# Side-chain swaps in an antibody Fv against an Lrp/AsnC ligand binding domain

The target was an Lrp/AsnC ligand binding domain-containing protein from unclassified Theionarchaea.

Target sequence: MTANFVIPQDVQRFFVLVDVEPGQEDAVMERLTQFPETKEIHLIAGKHDILLCIDIEKKILEESLEKGLKFIKGKIRPLSGVRDTDTLTVGKTFIRKAP

Starting Fv, with VH and VL each numbered sequentially: VH: QVQLVQSGAEVKKPGSSVKVSCKASGGSSGVFFIGWVRQAPGQGLEWVGSVDIIEGTANYARKFQGRVTITADKSSNIAYMELTSLRFEDTAVYYCARIRVYFGEEGRGLFSRVLAVWGQGTTVTVSS VL: QSALTQPPSASGSPGQSVTISCTGTYNDVIYLGSVSWYQQHAGKVPKLMIFEVNKRPSGVPDRFSGSKSGNTASLTVSGLQAEDEADYYCSSYDSDKQSFVFGGGTKLTVL

Predicted starting complex, target first:
């Protein structure tokens, strides 16, 4: 799915602000690509180092939120070079389509 | 600059095992994904599996599940591929390759993977 | 079964152009936007020639080019030279299986 212009369906989206150990930005970005859940990775400026977008399959509504938080805690936070994460659960998405 | 140097040729009997090493030098110390590709005589390229040298996480092609083990020693930057219960048809050149990730430039956070740097290959011959 | 199909052979005369196709077996099952091409001379290791459909690594001549149309990626070798005679493989990465997939290879003969 390459859909910058499609409202996400059948997934629960999370944005994860990732703080990394100094000098580990590129390594952590590459490591994050190994997960099929990873949809976007951005090197950002400011308080945090990486903005990660992940999607979790939404077969059963209440389970998708728990599954996403477990994935972040179990797979993202333990990665070498990751210092901390801050999770933003997405509630509603609007995407403006290009003309 | 990443360089990959593999262990030397092996001659093995059917039913035995072989373990091929791939030492990576140069490049970043943070991430090293090593893939394994084999090529039987006169045949094409066939994916075997991969390992993250740092995390130790491996993935295997379905064909080799149960017979292959891919491991890594992060302190020495060496990846290993062990293939068990060898058959005559396992005779091939086994390559390791560095998997590289390229991130898109359009700010959309897209990425792709390639086998950017290849080892010299290790010939494994299974004969009685 | 291979998810990427290549013709088994291709040929051309010195100075001509030859195009090698790589077609996904299922509609966009393998995301062709990440297609790469490898050259392998007889007895040598494969060498990356094209990545991300149409990008060349440093040191690869610009007479090697890539393109995509629909579910088919193409490698074009223009200005054929004798040293272009080799096997050419397309490849893509299947993120769900966390595995590379290779086409069956195309033997390019320079007549």
């Amino acid at each position: 799915m390459t859909a910058n212009f499609v409202i996400p369906q059948d997934v629960q989206r999370f944005f994860v602000l990732v703080d990394v150990e100094p000098g580990q930005e590129d390594a952590v970005m590459e490591r994050l690509t190994q997960f099929p859940e990873t949809k976007e990775i951005h090197l950002i400026a400011g308080k945090h180092d990486i903005l990660l977008c992940i999607d979790i399959e939404k077969k059963i509504l209440e389970e998708s939120l728990e599954k996403g938080l477990k994935f972040i805690k179990g797979k993202i936070r333990p990665l070498s070079g990751v210092r901390d994460t801050d999770t933003l659960t997405v509630g509603k998405t609007f995407i403006r389509k290009a003309p | 600059q990443v360089q990959l140097v593999q262990s030397g040729a092996e001659v093995k009997k059917p039913g035995s095992s072989v373990k091929v090493s791939c030492k990576a030098s140069g490049g970043s110390s943070g991430v090293f994904f090593i893939g394994w590709v084999r090529q039987a005589p006169g045949q094409g390229l066939e994916w075997v599996g991969s390992v993250d040298i740092i995390e130790g996480t491996a993935n295997y092609a379905r064909k080799f599940q149960g017979r292959v083990t891919i491991t890594a020693d992060k302190s020495s930057n060496i990846a290993y591929m062990e293939l068990t219960s060898l058959r005559f048809e396992d005779t091939a050149v086994y390559y390791c390759a560095r998997i590289r990730v390229y991130f898109g430039e359009e700010g959309r956070g897209l990425f792709s993977r390639v086998l950017a740097v290849w080892g010299q290959g290790t010939t494994v011959t299974v004969s009685s | 079964q291979s998810a990427l199909t290549q013709p088994p052979s291709a040929s051309g005369s010195p100075g001509q152009s030859v195009t090698i196709s790589c077609t996904g077996t299922y509609n966009d099952v393998i995301y062709l936007g990440s297609v790469s091409w490898y050259q392998q001379h007889a007895g040598k290791v494969p060498k990356l020639m094209i990545f991300e459909v149409n990008k060349r690594p440093s040191g690869v001549p610009d007479r090697f080019s890539g393109s995509k149309s629909g579910n088919t990626a193409s490698l074009t070798v223009s200005g054929l030279q004798a040293e272009d005679e080799a096997d050419y493989y397309c490849s893509s990465y299947d993120s769900d299986k966390q595995s590379f997939v290779f086409g069956g290879g195309t033997k390019l003969t320079v007549l």

Every structure and binding outcome here was computed, not measured.

## VH Thr57Ile

VH Thr57, in CDR-H2, had no stable contact with the target. The predicted verdict on Thr57Ile was an improved binder, and it became the best design so far.

Ile57 rested against the target's Gln34 and Phe35, probably offering them more nonpolar surface than threonine could. VH Asp52 traded its salt bridge with target Arg31 for a hydrogen bond to Gln34, and VH Asn59 replaced VL Gln98 in bonding to the Gln34 backbone.

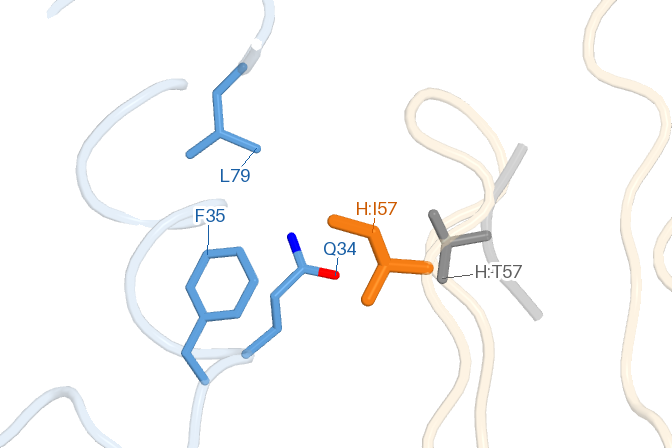
VH Thr57Ile beside target Gln34, Phe35 and Leu79, with the old side chain gray, the new one orange and target residues blue. These views use one predicted model apiece and draw its polar contacts as dashes; the text goes by what most predictions agree on, which may be fewer bonds.

## VH Gly109Ser + VL Ser95Pro

VH Gly109 grazed the target's Lys39–His42 strand, and VL Ser95 brushed target Pro36. Here the swaps lowered predicted binding and were dropped.

Ser109 leaned on target Glu40, Pro95 found no lasting partner, and VH Asn59 lost its bond to Gln34. Both swaps restrict backbone freedom, so either may have distorted its loop.

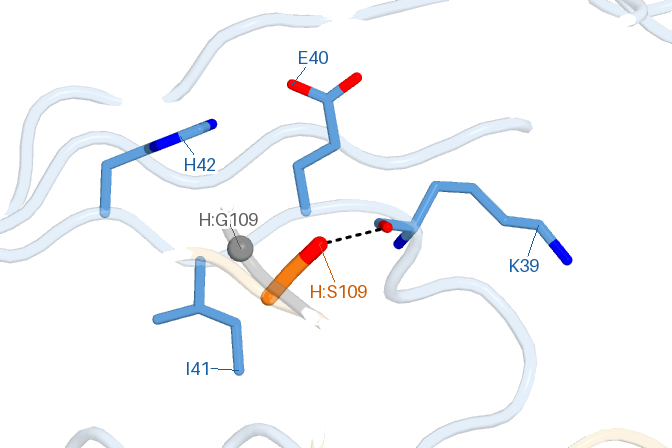
VH Gly109Ser near target Lys39, Glu40, Ile41 and His42.

## VH Asp52Ser + VH Arg108His

VH Asp52 touched and hydrogen-bonded to target Gln34, while VH Arg108 skimmed target Glu40 and His42. The pair left predicted affinity about as it was and was not kept.

Ser52 retained the Gln34 bond, suggesting that a small polar group could serve without a charge, and His108 stayed peripheral. VH Glu55 gained a bond to Gln34, but it and VH Gly30 lost bonds elsewhere.

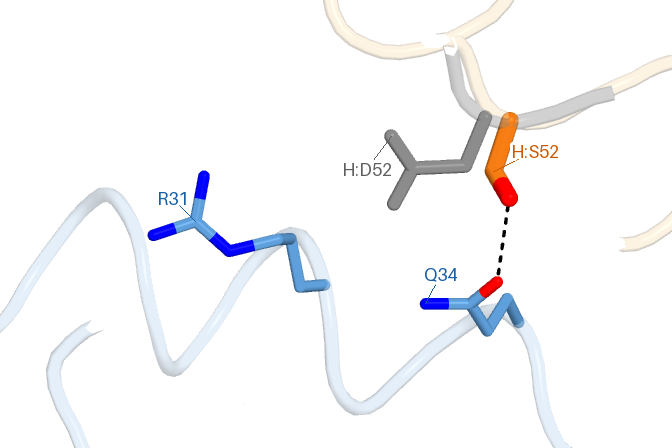
VH Asp52Ser with target Arg31 and Gln34.

## VH Phe33Leu

VH Phe33, in CDR-H1, lay against the target's helical Glu30. According to the prediction, this candidate bound worse than the best design so far, so Phe33 stayed.

The model could not place the complex reliably, leaving no contacts to interpret. Leucine may have lacked the broad, flat face that the ring presented to the helix.

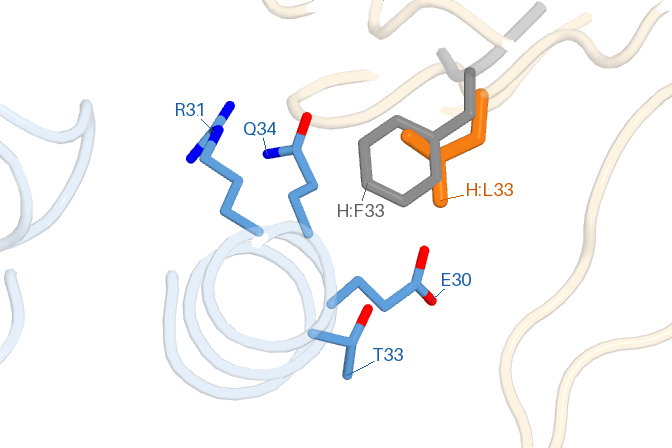
VH Phe33Leu near target Glu30, Arg31, Thr33 and Gln34.

## VH Ile57Leu + VH Phe103Trp

VH Ile57 covered target Gln34 and Phe35, and VH Phe103, in CDR-H3, sat against target Met29, Glu30 and Thr33. As far as predicted binding went, the pair was highly detrimental and was discarded.

No trustworthy binding geometry emerged. Tryptophan may have been too bulky, but leucine's different branching could also have contributed.

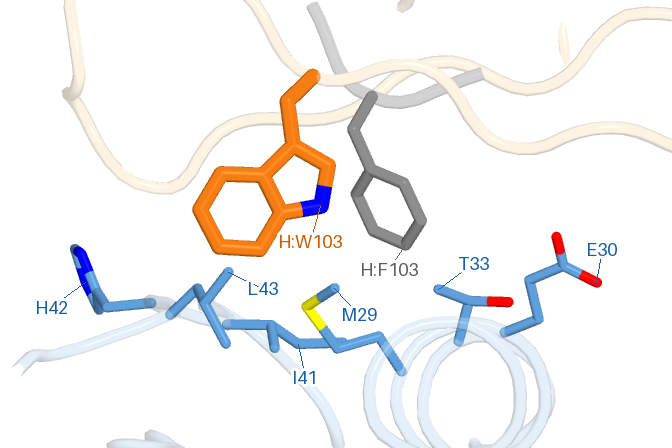
VH Phe103Trp among target Met29, Glu30, Thr33, Ile41, His42 and Leu43.

## VH Glu55Asp

VH Glu55 formed a salt bridge with target Arg31, hydrogen-bonded to Ser80, and nestled against both and Leu79. With Glu55Asp, engagement was expected to be roughly preserved, and the design kept Glu55.

Asp55 gave up the packing but held the salt bridge and Ser80 bonds, so the carboxylate seemed to matter more than side-chain length. At target Gln34, VL Gln98 gained a bond while VH Asp52 and Asn59 lost theirs.

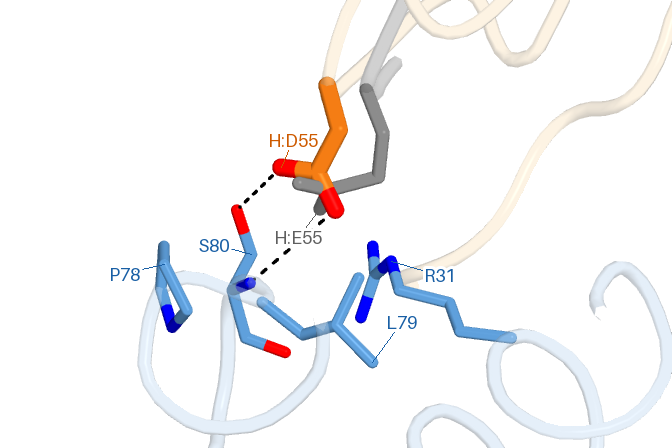
VH Glu55Asp with target Arg31, Pro78, Leu79 and Ser80.

## VH Arg113Lys

VH Arg113 pressed against target Thr33 and hydrogen-bonded to its side chain. The computed verdict was a greatly improved binder, and this candidate became the best design so far.

Lys113 bonded to both the hydroxyl and the backbone of Thr33. Its compact ammonium group may have fitted these oxygens better than a wide guanidinium, although this modest contact change did not fully explain so large a gain.

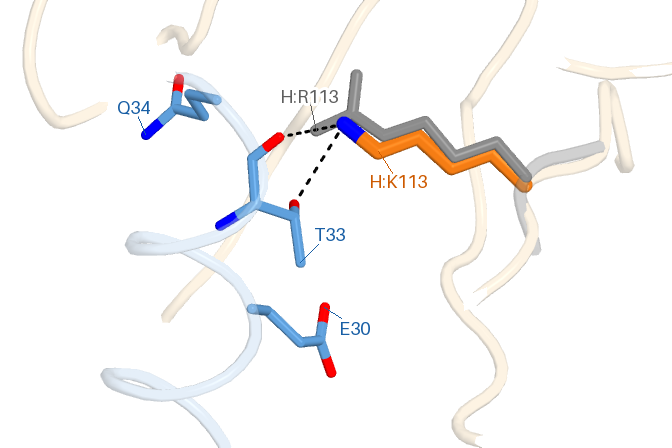
VH Arg113Lys beside target Glu30, Thr33 and Gln34.

## VH Lys113Phe + VL Gln98Gly

VH Lys113 and VL Gln98 both hydrogen-bonded to target Thr33, and Gln98 also lay along target Gln34, Phe35 and Pro36. Here the swaps sharply lowered predicted binding and were rejected.

Phe113 touched Thr33 but could not donate a side-chain hydrogen bond, and Gly98 only brushed Pro36. Stripping polar partners from the end of the target's helix was probably costly, though neither swap was isolated.

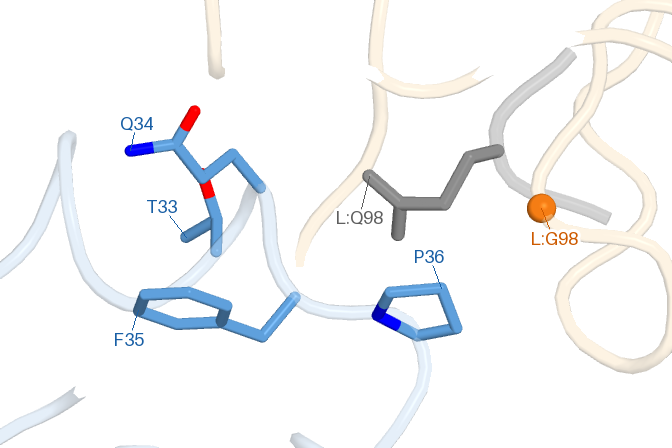
VL Gln98Gly near target Thr33, Gln34, Phe35 and Pro36.

## VH Arg108Ser

VH Arg108 had only glancing contact with target Glu40 and His42. The swap weakened predicted affinity, so Arg108 remained.

Ser108 made the same faint contacts, which left the loss unexplained. Longer-range attraction to Glu40 was conceivable, but the earlier candidate with histidine here had shown no net penalty.

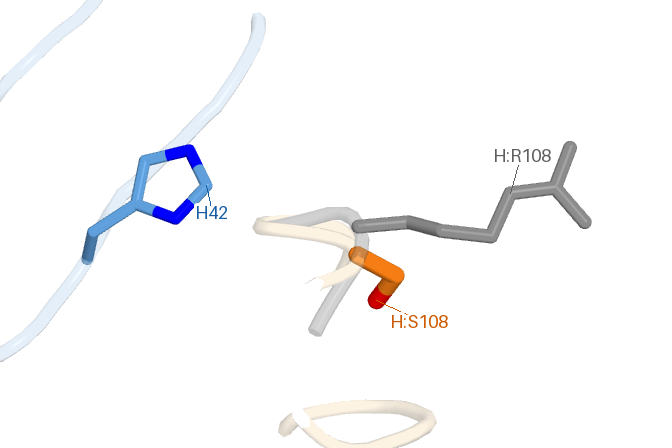
VH Arg108Ser near target His42.

## VH Asp52Ile

VH Asp52 still sat against target Gln34 and hydrogen-bonded to it. According to the prediction, the Asp52Ile candidate bound worse than the best design so far, and it was set aside.

Ile52 contacted target Arg31 and Gln34 without that bond, while VH Gly30, Phe33 and Ile57 each lost contacts. Together with the serine candidate, this suggested a site suited to a small hydrogen-bonding residue.

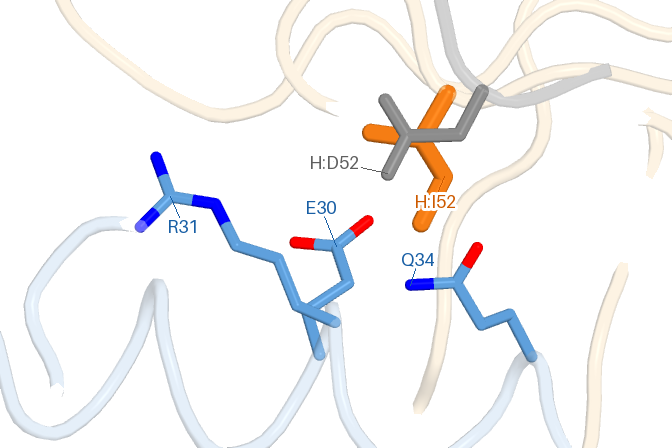
VH Asp52Ile with target Glu30, Arg31 and Gln34.

## VH Gly30Trp + VH Phe33Ser

VH Gly30 hydrogen-bonded through its backbone to target Arg31, and VH Phe33 rested on target Glu30 and Gln34. For predicted binding, the combination was detrimental and was not carried forward.

Trp30 reached target Ala27 but lost the Arg31 bond, and Ser33 held no stable contact. Removing the ring was a plausible cause, given Phe33Leu, but tryptophan could have shared the blame.

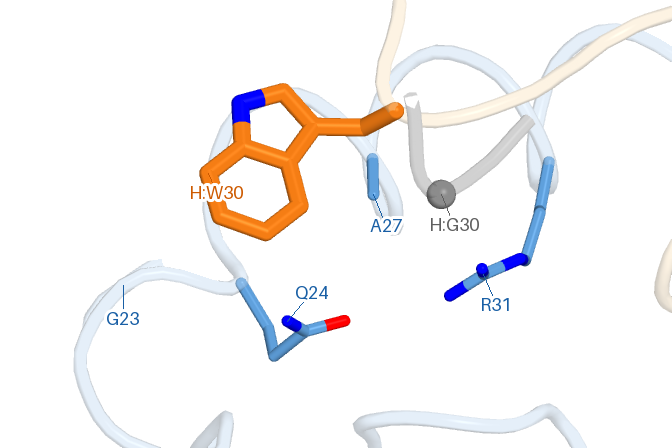
VH Gly30Trp beside target Gly23, Gln24, Ala27 and Arg31.

## VH Gly30Lys + VL Tyr93Phe

VH Gly30 offered only its backbone bond to target Arg31, and VL Tyr93 grazed target Thr33. With these swaps, engagement was expected to be enhanced, and both entered the best design so far.

Lys30 kept the Arg31 bond, lay across target Ala27 and bonded to the backbone of target Gly23. Phe93 made no persistent contact. Lysine's long stem and polar tip offered the likelier explanation, but the swaps were never tested separately.

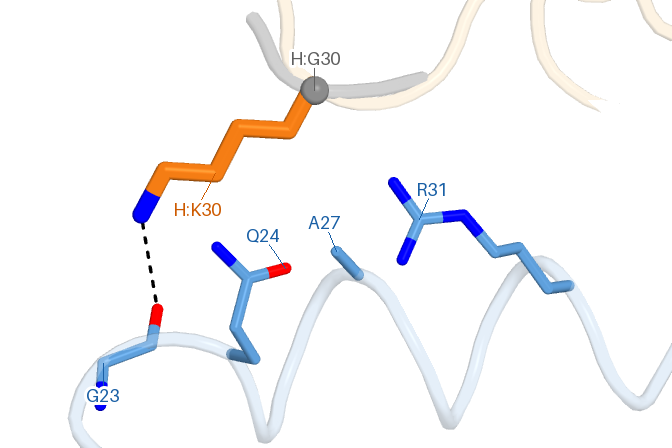
VH Gly30Lys beside target Gly23, Gln24, Ala27 and Arg31.

## VH Ile57Gln + VH Phe103Asn

VH Ile57 contacted target Gln34 and Phe35, while VH Phe103 lay among target Met29, Glu30, Thr33 and Ile41. The predicted verdict was a severely impaired binder, and neither swap was kept.

Gln57 retained Gln34 but lost Phe35, and Asn103 disengaged. Polar amides probably suited these partly hydrophobic patches poorly, though their separate costs were unknown.

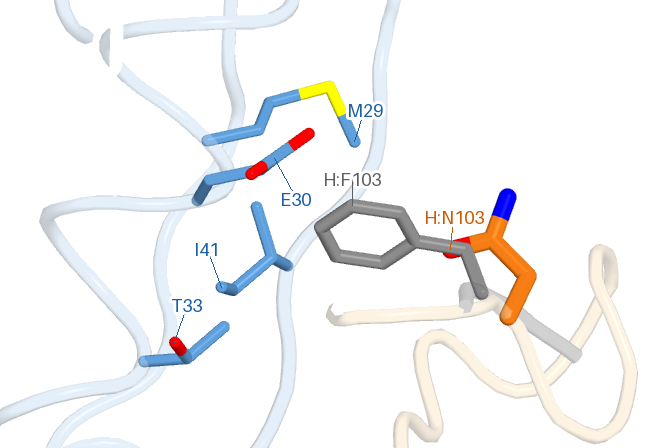
VH Phe103Asn among target Met29, Glu30, Thr33 and Ile41.

## VH Phe103Ala

VH Phe103 bridged the target's helix, at Met29, Glu30 and Thr33, and its strand, at Ile41. Here the swap greatly lowered predicted binding, so Phe103 stayed.

Ala103 made no stable contact, and VH Lys30 also lost its hold on Gly23, Ala27 and Arg31. This lone swap suggested that the ring anchored the wider interface, consistent with the losses in the tryptophan and asparagine candidates.

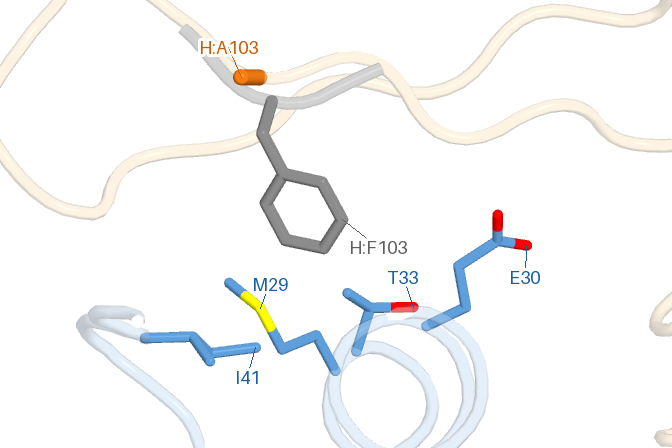
VH Phe103Ala among target Met29, Glu30, Thr33 and Ile41.

## VH Glu105Thr

VH Glu105, in CDR-H3, had no lasting contact with the target. The swap left predicted affinity essentially as it was and was not adopted.

Thr105 made no lasting contact either, so the position probably lay outside the interface.

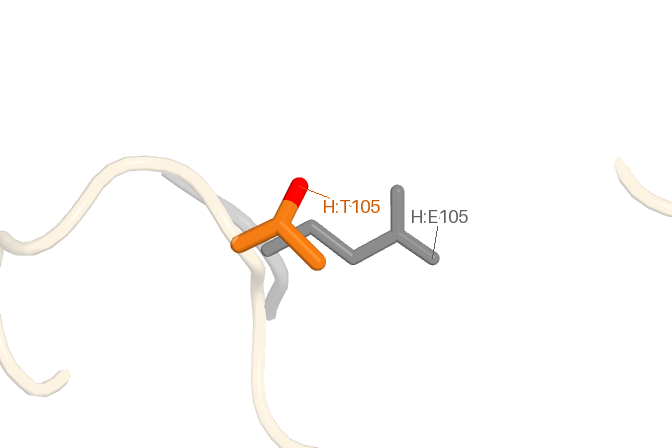
VH Glu105Thr, with no target residue close enough to be drawn.

## The final design

The best design overall carried VH Gly30Lys + VH Thr57Ile + VH Arg113Lys + VL Tyr93Phe. It was predicted to bind far better than the start, with a confidently modelled interface.

Final sequence: VH: QVQLVQSGAEVKKPGSSVKVSCKASGGSSKVFFIGWVRQAPGQGLEWVGSVDIIEGIANYARKFQGRVTITADKSSNIAYMELTSLRFEDTAVYYCARIRVYFGEEGRGLFSKVLAVWGQGTTVTVSS VL: QSALTQPPSASGSPGQSVTISCTGTYNDVIYLGSVSWYQQHAGKVPKLMIFEVNKRPSGVPDRFSGSKSGNTASLTVSGLQAEDEADYYCSSFDSDKQSFVFGGGTKLTVL

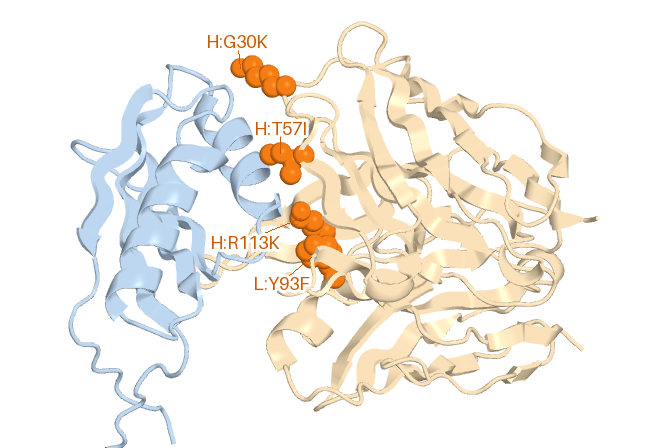
The final complex, with the target pale blue, the binder pale orange and side chains that differ from the start as orange spheres.

## What this target wanted from a binder

The predictions favored nonpolar side chains around the target's helix: VH Phe103 between Met29 and Ile41, VH Phe33 on Glu30 and Gln34, and VH Ile57 against Gln34 and Phe35.

Among polar partners, they favored lysine at VH 113 for Thr33, a small hydrogen-bonding residue at VH 52 for Gln34, and either acid at VH 55 for Arg31 and Ser80. VH Lys30 and VL Gln98 also looked useful, on evidence from paired swaps only. In the final model, VH Gly109 and VL Asp96 held the target's strand at Ile41 and Lys39, respectively.

The predictions argued against shrinking VH Phe103 or Phe33, placing isoleucine at VH 52, or trimming VH Arg108 to serine. More tentatively, they disfavored tryptophan or asparagine at VH 103 and the loss of hydrogen-bond donors around the target's Thr33.